The target is the ribosomal processing cysteine protease Prp from Treponema sp.: MITVSLVLTQDGCFVSVSAKGHALQGSPGTDVVCAAVSVLIRTTLAVLDHGGRVLQVETAGRGTLDIKVTACKESDLPLLRYAGLFLHRGIAGVAAEYPASVEMREQRVTNSSIKVLEE

The starting design is a 65-residue minibinder: MEIEEVFIIFLKNFGEQLKEFLKPIIKKKKKKKKKKEEDFEIYKKVVRLVKKQIPNLFPYPEVFN

In silico complex, binder last:
């Protein structure tokens, strides 16, 4: 089973995502799920990995992938809102098709968890 | 950033990540034929699964085209 933890602000802006449990190789459904989740998270990373955003990224070993936003510009907020929606809907869709292989957890935090930088 | 621009950027990067996923499968030419077929079947399932979410992720048919 892969556990995906998605953290959003109260306004729905993406804060962080963590995926753990890729070590369950050898099960055919698990390989597809791990790849699908990875593609979704790496798409988000590629979008966010530019333009003044402060990201922390960790890919330590097999079975973890972590992205966290700590700062952004106010003009980035629509992008962070959609990143939250994209991951929530994408991972929930994977979980719906493979419910024994994926668990998604969602948490909401205060908007101040992301520092909004002055332009 | 306008919402339409956000959708385009996500769609572009989504396609790029699918291509990056495929690259190792193509480059595993030294693998056994059976293993190569298994990798390709996994790729097709990943593509189908993730593409199945596209209507929910990109609700603007005009932008999607």
């Amino acid at each position: 089973m892969i556990t995906v933890s998605l953290v959003l602000t109260q306004d729905g802006c993406f804060v962080s995502v963590s995926a753990k449990g890729h070590a369950l190789q050898g099960s055919p459904g698990t390989d597809v799920v791990c790849a699908a989740v990875s593609v979704l998270i790496r798409t988000t990373l590629a979008v966010l990995d530019h333009g003044g955003r402060v990201l922390q990224v960790e890919t330590a070993g097999r079975g973890t992938l972590d992205i966290k936003v700590t700062a952004c510009k106010e003009s980035d907020l629509p992008l962070l809102r959609y990143a939250g929606l994209f991951l929530h809907r994408g991972i929930a869709g994977v979980a719906a098709e493979y419910p024994a292989s994926v668990e998604m957890r969602e948490q909401r935090v205060t908007n101040s968890s992301i520092k909004v930088l002055e332009e | 950033m306008e919402i339409e621009e956000v959708f385009i950027i996500f769609l572009k990067n989504f396609g790029e990540q699918l291509k990056e996923f495929l690259k190792p499968i193509i480059k595993k030419k030294k693998k056994k034929k059976k293993k190569k077929e298994e990798d390709f079947e996994i790729y097709k399932k990943v593509v189908r699964l993730v593409k199945k979410q596209i209507p929910n992720l990109f609700p603007y048919p005009e932008v999607f085209n």

The site is a largely helical, hydrophobic surface on Prp. The binder's first helix runs past target Val39, Thr43, Val47, Tyr82 and Phe86, while its second reaches from target Val32 to Arg89 and Glu97. Nothing here comes from the bench: every structure and every effect on binding is computed. Each mutant is built on, and compared with, the best sequence so far, called the working design.

Problem: Binder Met1 grazes target Ser75, Pro78 and Leu79, and Ile9, in the first helix, rests on target Val47. Is M1Q/I9L beneficial, detrimental or neutral?

Solution: Detrimental, the model predicts, and it cannot place the mutant reliably. Leucine branches differently and may fit Val47 less well, but either substitution could be responsible.

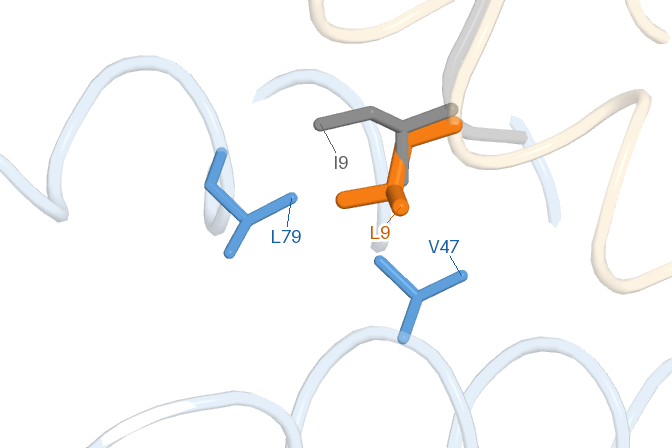
I9L beside target Val47 and Leu79, with the old side chain gray, the new one orange and target residues blue. Dashes in these pictures mark polar contacts in a single prediction; the description keeps to bonds found in a majority of the models.

Problem: In the binder's second helix, Ile42 meets target Asp31 and Val32, while Leu49 meets target Val94, Glu97 and Tyr98. Can I order I42M/L49Y without losing binding?

Solution: No, predicted binding drops, and the pose becomes uncertain. Tyrosine's rigid ring may be too bulky for the space leucine fills.

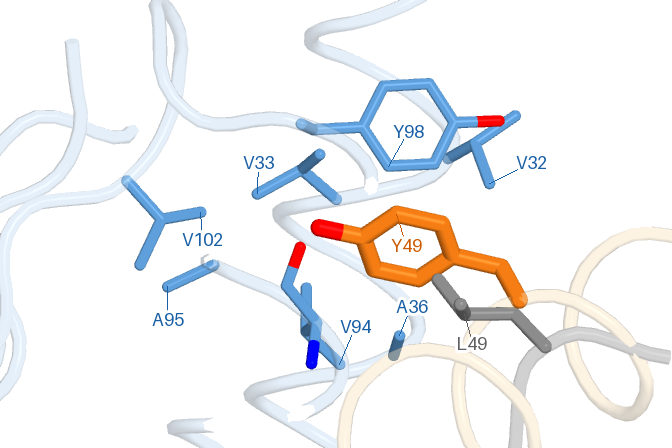
L49Y, overlaid on the working design's pose, near target Val94 and Tyr98.

Problem: Binder Ile9 touches target Val47, and its neighbor Phe10 nestles among target Val47, Leu79, Tyr82, Ala83 and Phe86. How does I9L/F10N change binding?

Solution: It erodes predicted binding, leaving no dependable pose. A small, polar asparagine probably cannot replace a ring in this oily pocket, though I9L may contribute.

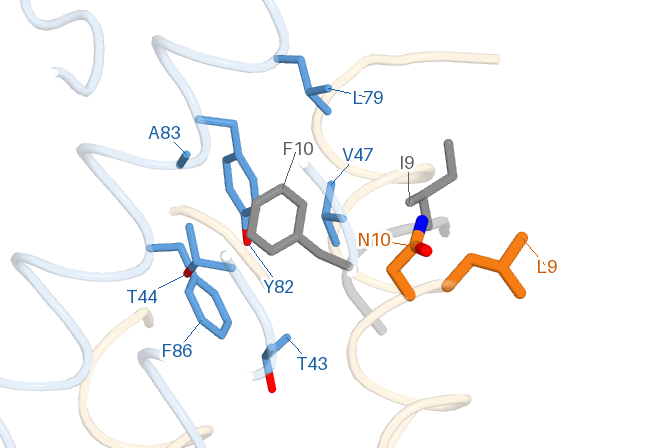
F10N/I9L, overlaid on the working design's pose, near target Val47, Tyr82 and Phe86.

Problem: Binder Phe7 leans on target Tyr82, and Asn56, late in the second helix, makes a backbone hydrogen bond with target Arg89. Does F7W/N56Q help, hurt or make no difference?

Solution: It makes little predicted difference, so the working design stays. Trp7 still leans on Tyr82, suggesting room for a larger ring. Gln56 only brushes Arg89, so the hydrogen bond may be dispensable, unless the tryptophan compensates.

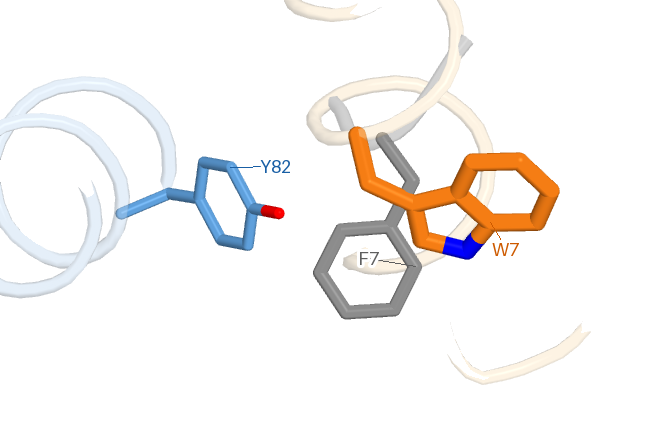
F7W beside target Tyr82.

Problem: Binder Phe10 fills its pocket, while Leu57 lies against target Phe86 and Arg89 and makes a backbone hydrogen bond with Tyr82. Is F10M/L57H safe to order?

Solution: No, predicted binding falls sharply, with no trustworthy pose. Methionine lacks the flat ring and histidine is more polar than leucine, so both may loosen the packing around Phe86.

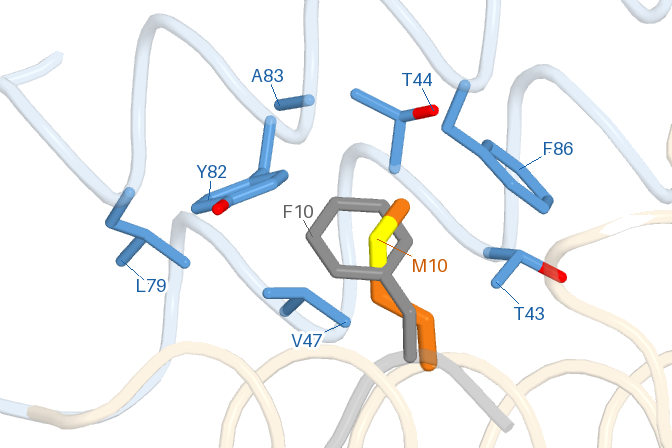
F10M among target Val47, Leu79, Tyr82 and Phe86.

Problem: Binder Met1 lightly touches the target near Leu79, and Asn56 hydrogen-bonds to target Arg89. What does M1L/N56D do to binding?

Solution: It weakens binding in the model, and the placement is unclear. Aspartate might seem a natural partner for arginine, and the contacts do not explain the loss.

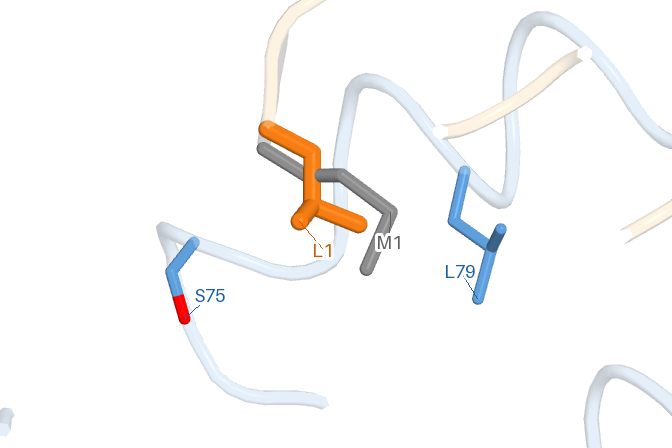
M1L near target Ser75 and Leu79.

Problem: Along the binder's first helix, Phe14 covers target Val39 and Phe21 covers target Ala35. Which label suits F14I/F21M: beneficial, detrimental or neutral?

Solution: Detrimental, by prediction, with no settled pose. Removing two rings together may give up too much hydrophobic surface, but their separate costs are unknown.

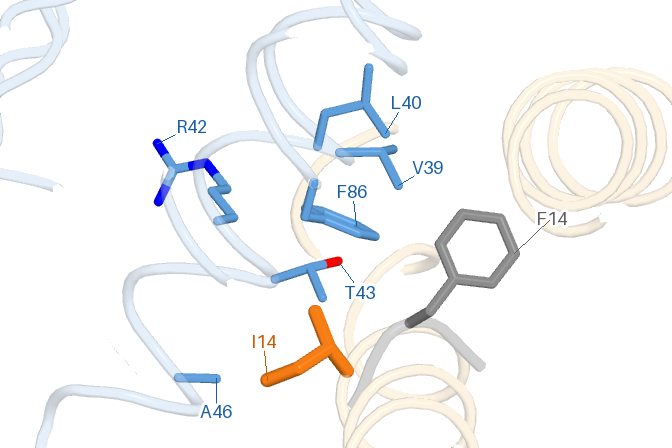
F14I, overlaid on the working design's pose, near target Val39, Thr43 and Phe86.

Problem: Binder Phe7 and Phe10 both touch target Tyr82, with Phe10 reaching into the pocket. Can I order F7Q/F10M and keep binding?

Solution: No, binding is expected to drop, and the model finds no convincing pose. Tyr82 loses two aromatic partners, a plausible cause. The shared F10M also makes that substitution a suspect here and in F10M/L57H.

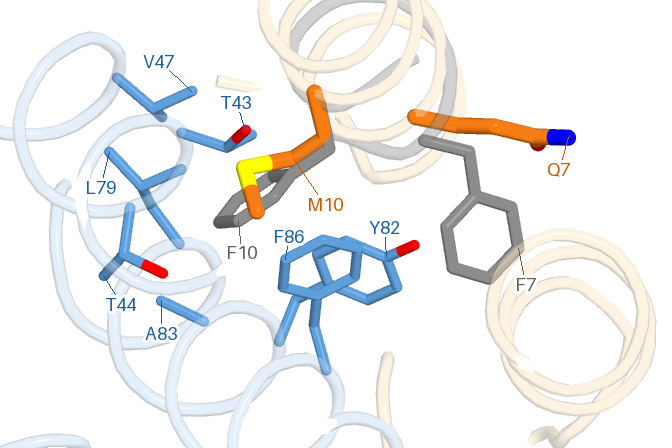
F10M/F7Q near target Val47, Tyr82 and Phe86.

Problem: Binder Gln17 lies against target Arg42 and Thr43, while binder Val46 tucks against target Val32, Ala35 and Ala36. How does Q17E/V46M affect binding?

Solution: It severely erodes predicted binding, and the pose is unresolved. Methionine may be too long for the close approach to two alanines. Any attraction between glutamate and Arg42 fails to rescue the pair.

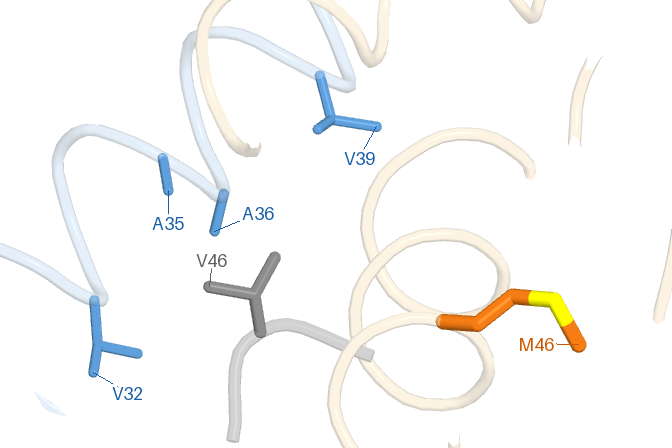
V46M, overlaid on the working design's pose, near target Val32, Ala35 and Ala36.

Problem: Binder Phe10 occupies the pocket beside target Phe86, and Val50 sits on target Ala36 and Leu40. Is F10L/V50L a gain, a loss or a draw?

Solution: A large predicted loss, without a reliable pose. Both replacements are hydrophobic, so shape is the likelier issue: leucine may underfill the pocket at 10 and crowd the target at 50.

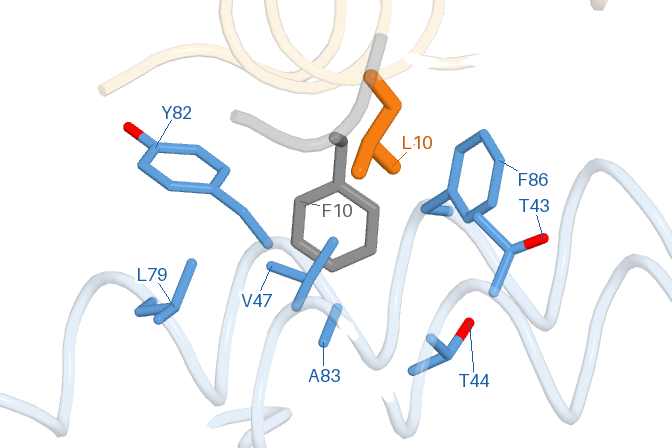
F10L among target Val47, Leu79, Tyr82 and Phe86.

Problem: Binder Met1 skims the target near Pro78, and Ile42 contacts target Asp31 and Val32. Can I order M1R/I42T without worry?

Solution: No, modelled binding declines and the placement is doubtful. Threonine keeps isoleucine's branching but offers Val32 less hydrophobic surface, which may account for part of the decline.

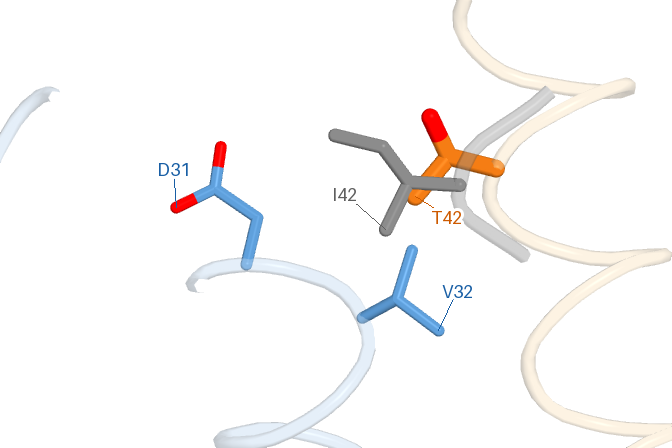
I42T beside target Asp31 and Val32.

Problem: Binder Val6 touches target Leu79 and Tyr82, and Leu49 touches target Val94, Glu97 and Tyr98. In brief, how does V6W/L49F change binding?

Solution: It cuts predicted binding steeply, and no clear pose emerges. Both substitutions put rings where smaller aliphatic side chains sat, so crowding is plausible, as with L49Y.

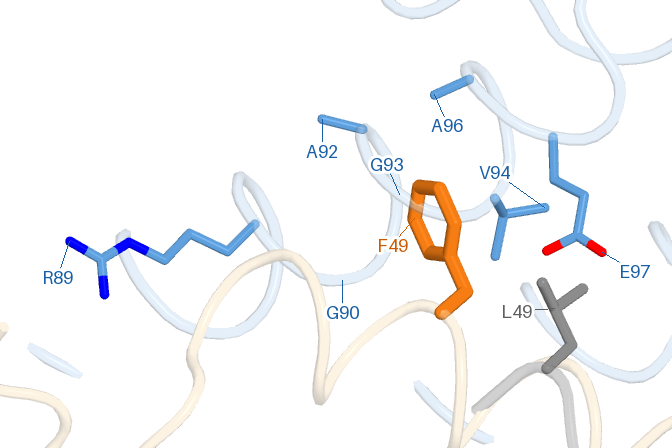
L49F, overlaid on the working design's pose, near target Gly93, Val94 and Glu97.

Problem: Binder Gln17 meets target Arg42 and Thr43, and binder Ile42 meets target Asp31 and Val32. Is Q17W/I42M beneficial, detrimental or neutral?

Solution: Detrimental in the prediction, with an uncertain pose. Tryptophan may be too large for this polar spot, although I42M appeared in an earlier weakened mutant too.

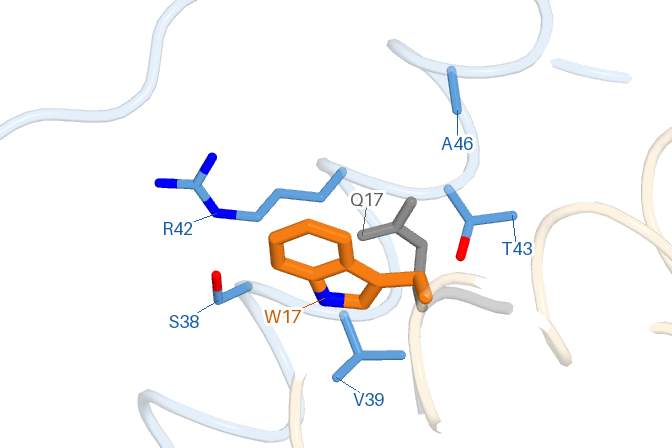
Q17W near target Val39, Arg42 and Thr43.

Problem: Binder Phe14 rests on target Val39, and Ile42 on target Asp31 and Val32. Would F14Q/I42N preserve binding?

Solution: No, it is predicted to bind less well and cannot be placed with confidence. Each substitution sets a polar amide against a valine, probably giving up hydrophobic contact without gaining a hydrogen-bond partner.

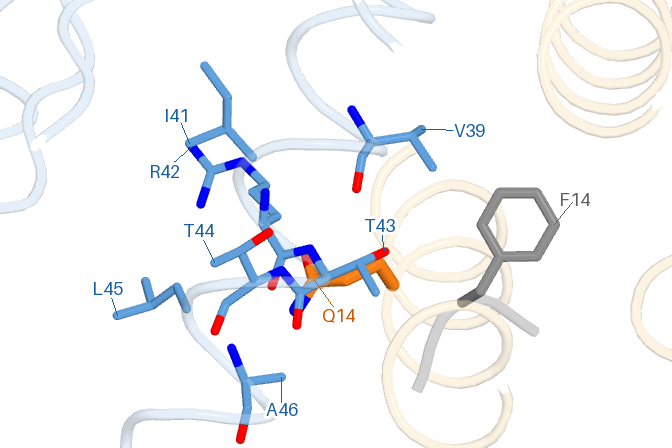
F14Q, overlaid on the working design's pose, near target Val39, Arg42 and Thr43.

Problem: Binder Pro24, in the first helix, has no lasting target contact, while Val46 touches target Val32, Ala35 and Ala36. What does P24R/V46T do to binding?

Solution: It boosts predicted binding and becomes the working design. Thr46, about the size of valine, keeps both alanines but loses Val32, and Arg24 makes no consistent contact. The contacts do not explain the gain. Replacing proline may steady the helix, but neither substitution is tested alone.

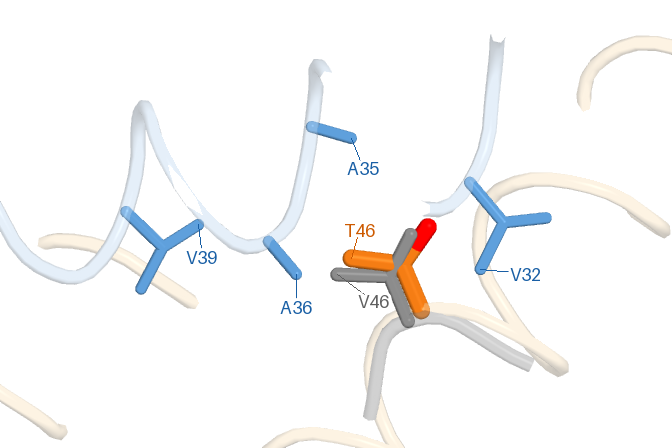
V46T near target Val32, Ala35, Ala36 and Val39.

Problem: With P24R/V46T in place, binder Ile9 rests on target Val47, and Gln17 on target Arg42 and Thr43. Does I9Y/Q17E help, hurt or change nothing?

Solution: It hurts badly in the model, which yields no dependable pose, so it is dropped. Tyrosine may crowd Val47. Both mutants carrying Q17E suffer large predicted losses, perhaps because tucking a charge against Thr43 is costly.

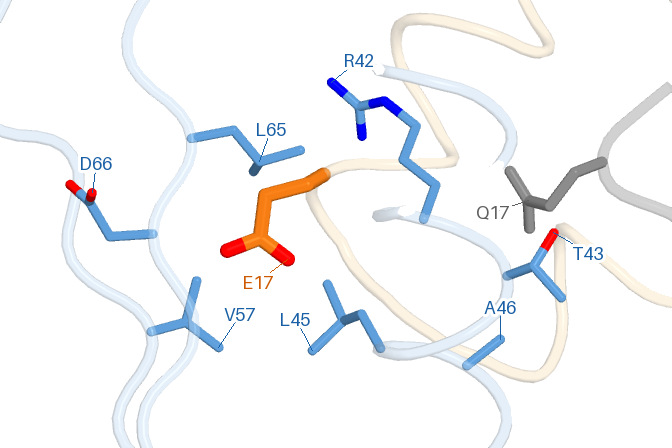
Q17E, overlaid on the working design's pose, near target Arg42, Thr43 and Ala46.

Problem: Binder Val6 contacts target Leu79 and Tyr82, and Phe14 contacts target Val39. Can I order V6L/F14V without losing binding?

Solution: Yes, predicted binding improves greatly, and this becomes the working design. Leu6 keeps both partners, while Val14 trades Val39 for target Thr43 and Phe86. Binder Leu49, Val50 and Gln53 pick up target Val32, Val39 and Val94, respectively, while binder Asn13 loses target Ala46 and Leu49 loses Glu97.

The smaller residue at 14 may let the helices settle differently, with leucine filling more space at 6. Neither earns the credit alone. If shrinking 14 does help, the earlier losses with F14I and F14Q could reflect their partner substitutions, or the different shape and polarity of those side chains.

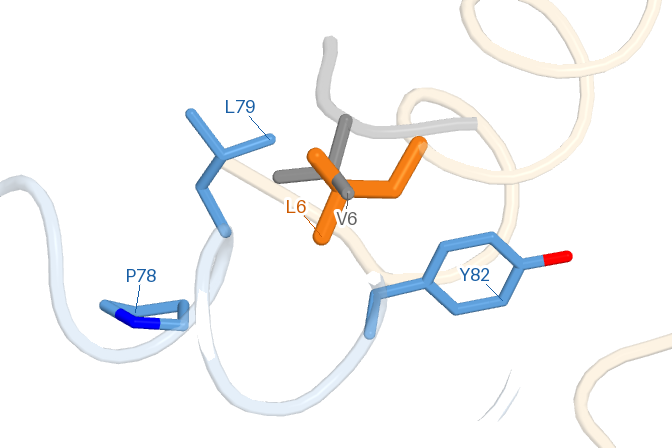
V6L beside target Pro78, Leu79 and Tyr82.

The best design overall carries V6L/F14V/P24R/V46T, has a confidently modelled interface, and is predicted to bind far better than the start: MEIEELFIIFLKNVGEQLKEFLKRIIKKKKKKKKKKEEDFEIYKKTVRLVKKQIPNLFPYPEVFN

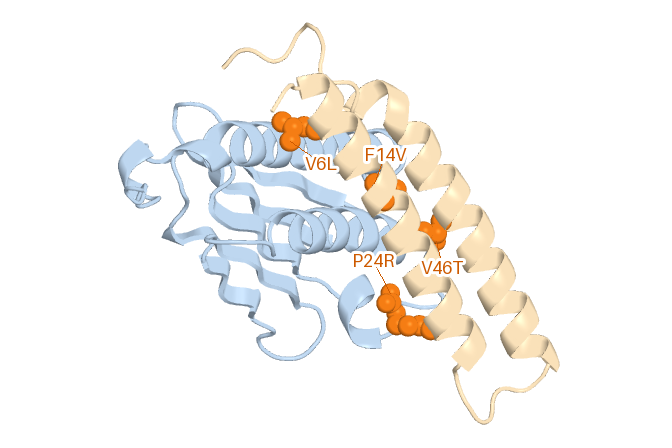
The whole final complex, with the target pale blue, the binder pale orange and the changed side chains as orange spheres.

What does Prp want from a binder? The predictions favor closely fitted hydrophobic side chains, with the caveat that every substitution comes paired. On the first helix, that means Phe10 in the pocket lined by target Val47, Leu79, Tyr82, Ala83 and Phe86, supported by Leu6, Ile9 and a compact Val14. They also favor a neutral Gln17 against target Arg42 and Thr43, and Phe21 over target Ala35. Binder Arg24 accompanies a predicted gain, but ends up near the like charge of target Arg42, so it is a doubtful feature to copy.

On the second helix, the favored pattern is Ile42 on target Val32, small residues at 46 and 50 against target Ala36, Leu49 on target Val94 and Tyr98, and Leu57 on target Phe86. Binder Lys52 adds a salt bridge to target Glu97. The predictions argue against replacing Phe10 with a non-aromatic residue, placing rings at 6, 9 or 49, lengthening 46 or 50, putting glutamate at 17, or setting polar amides at 14 and 42.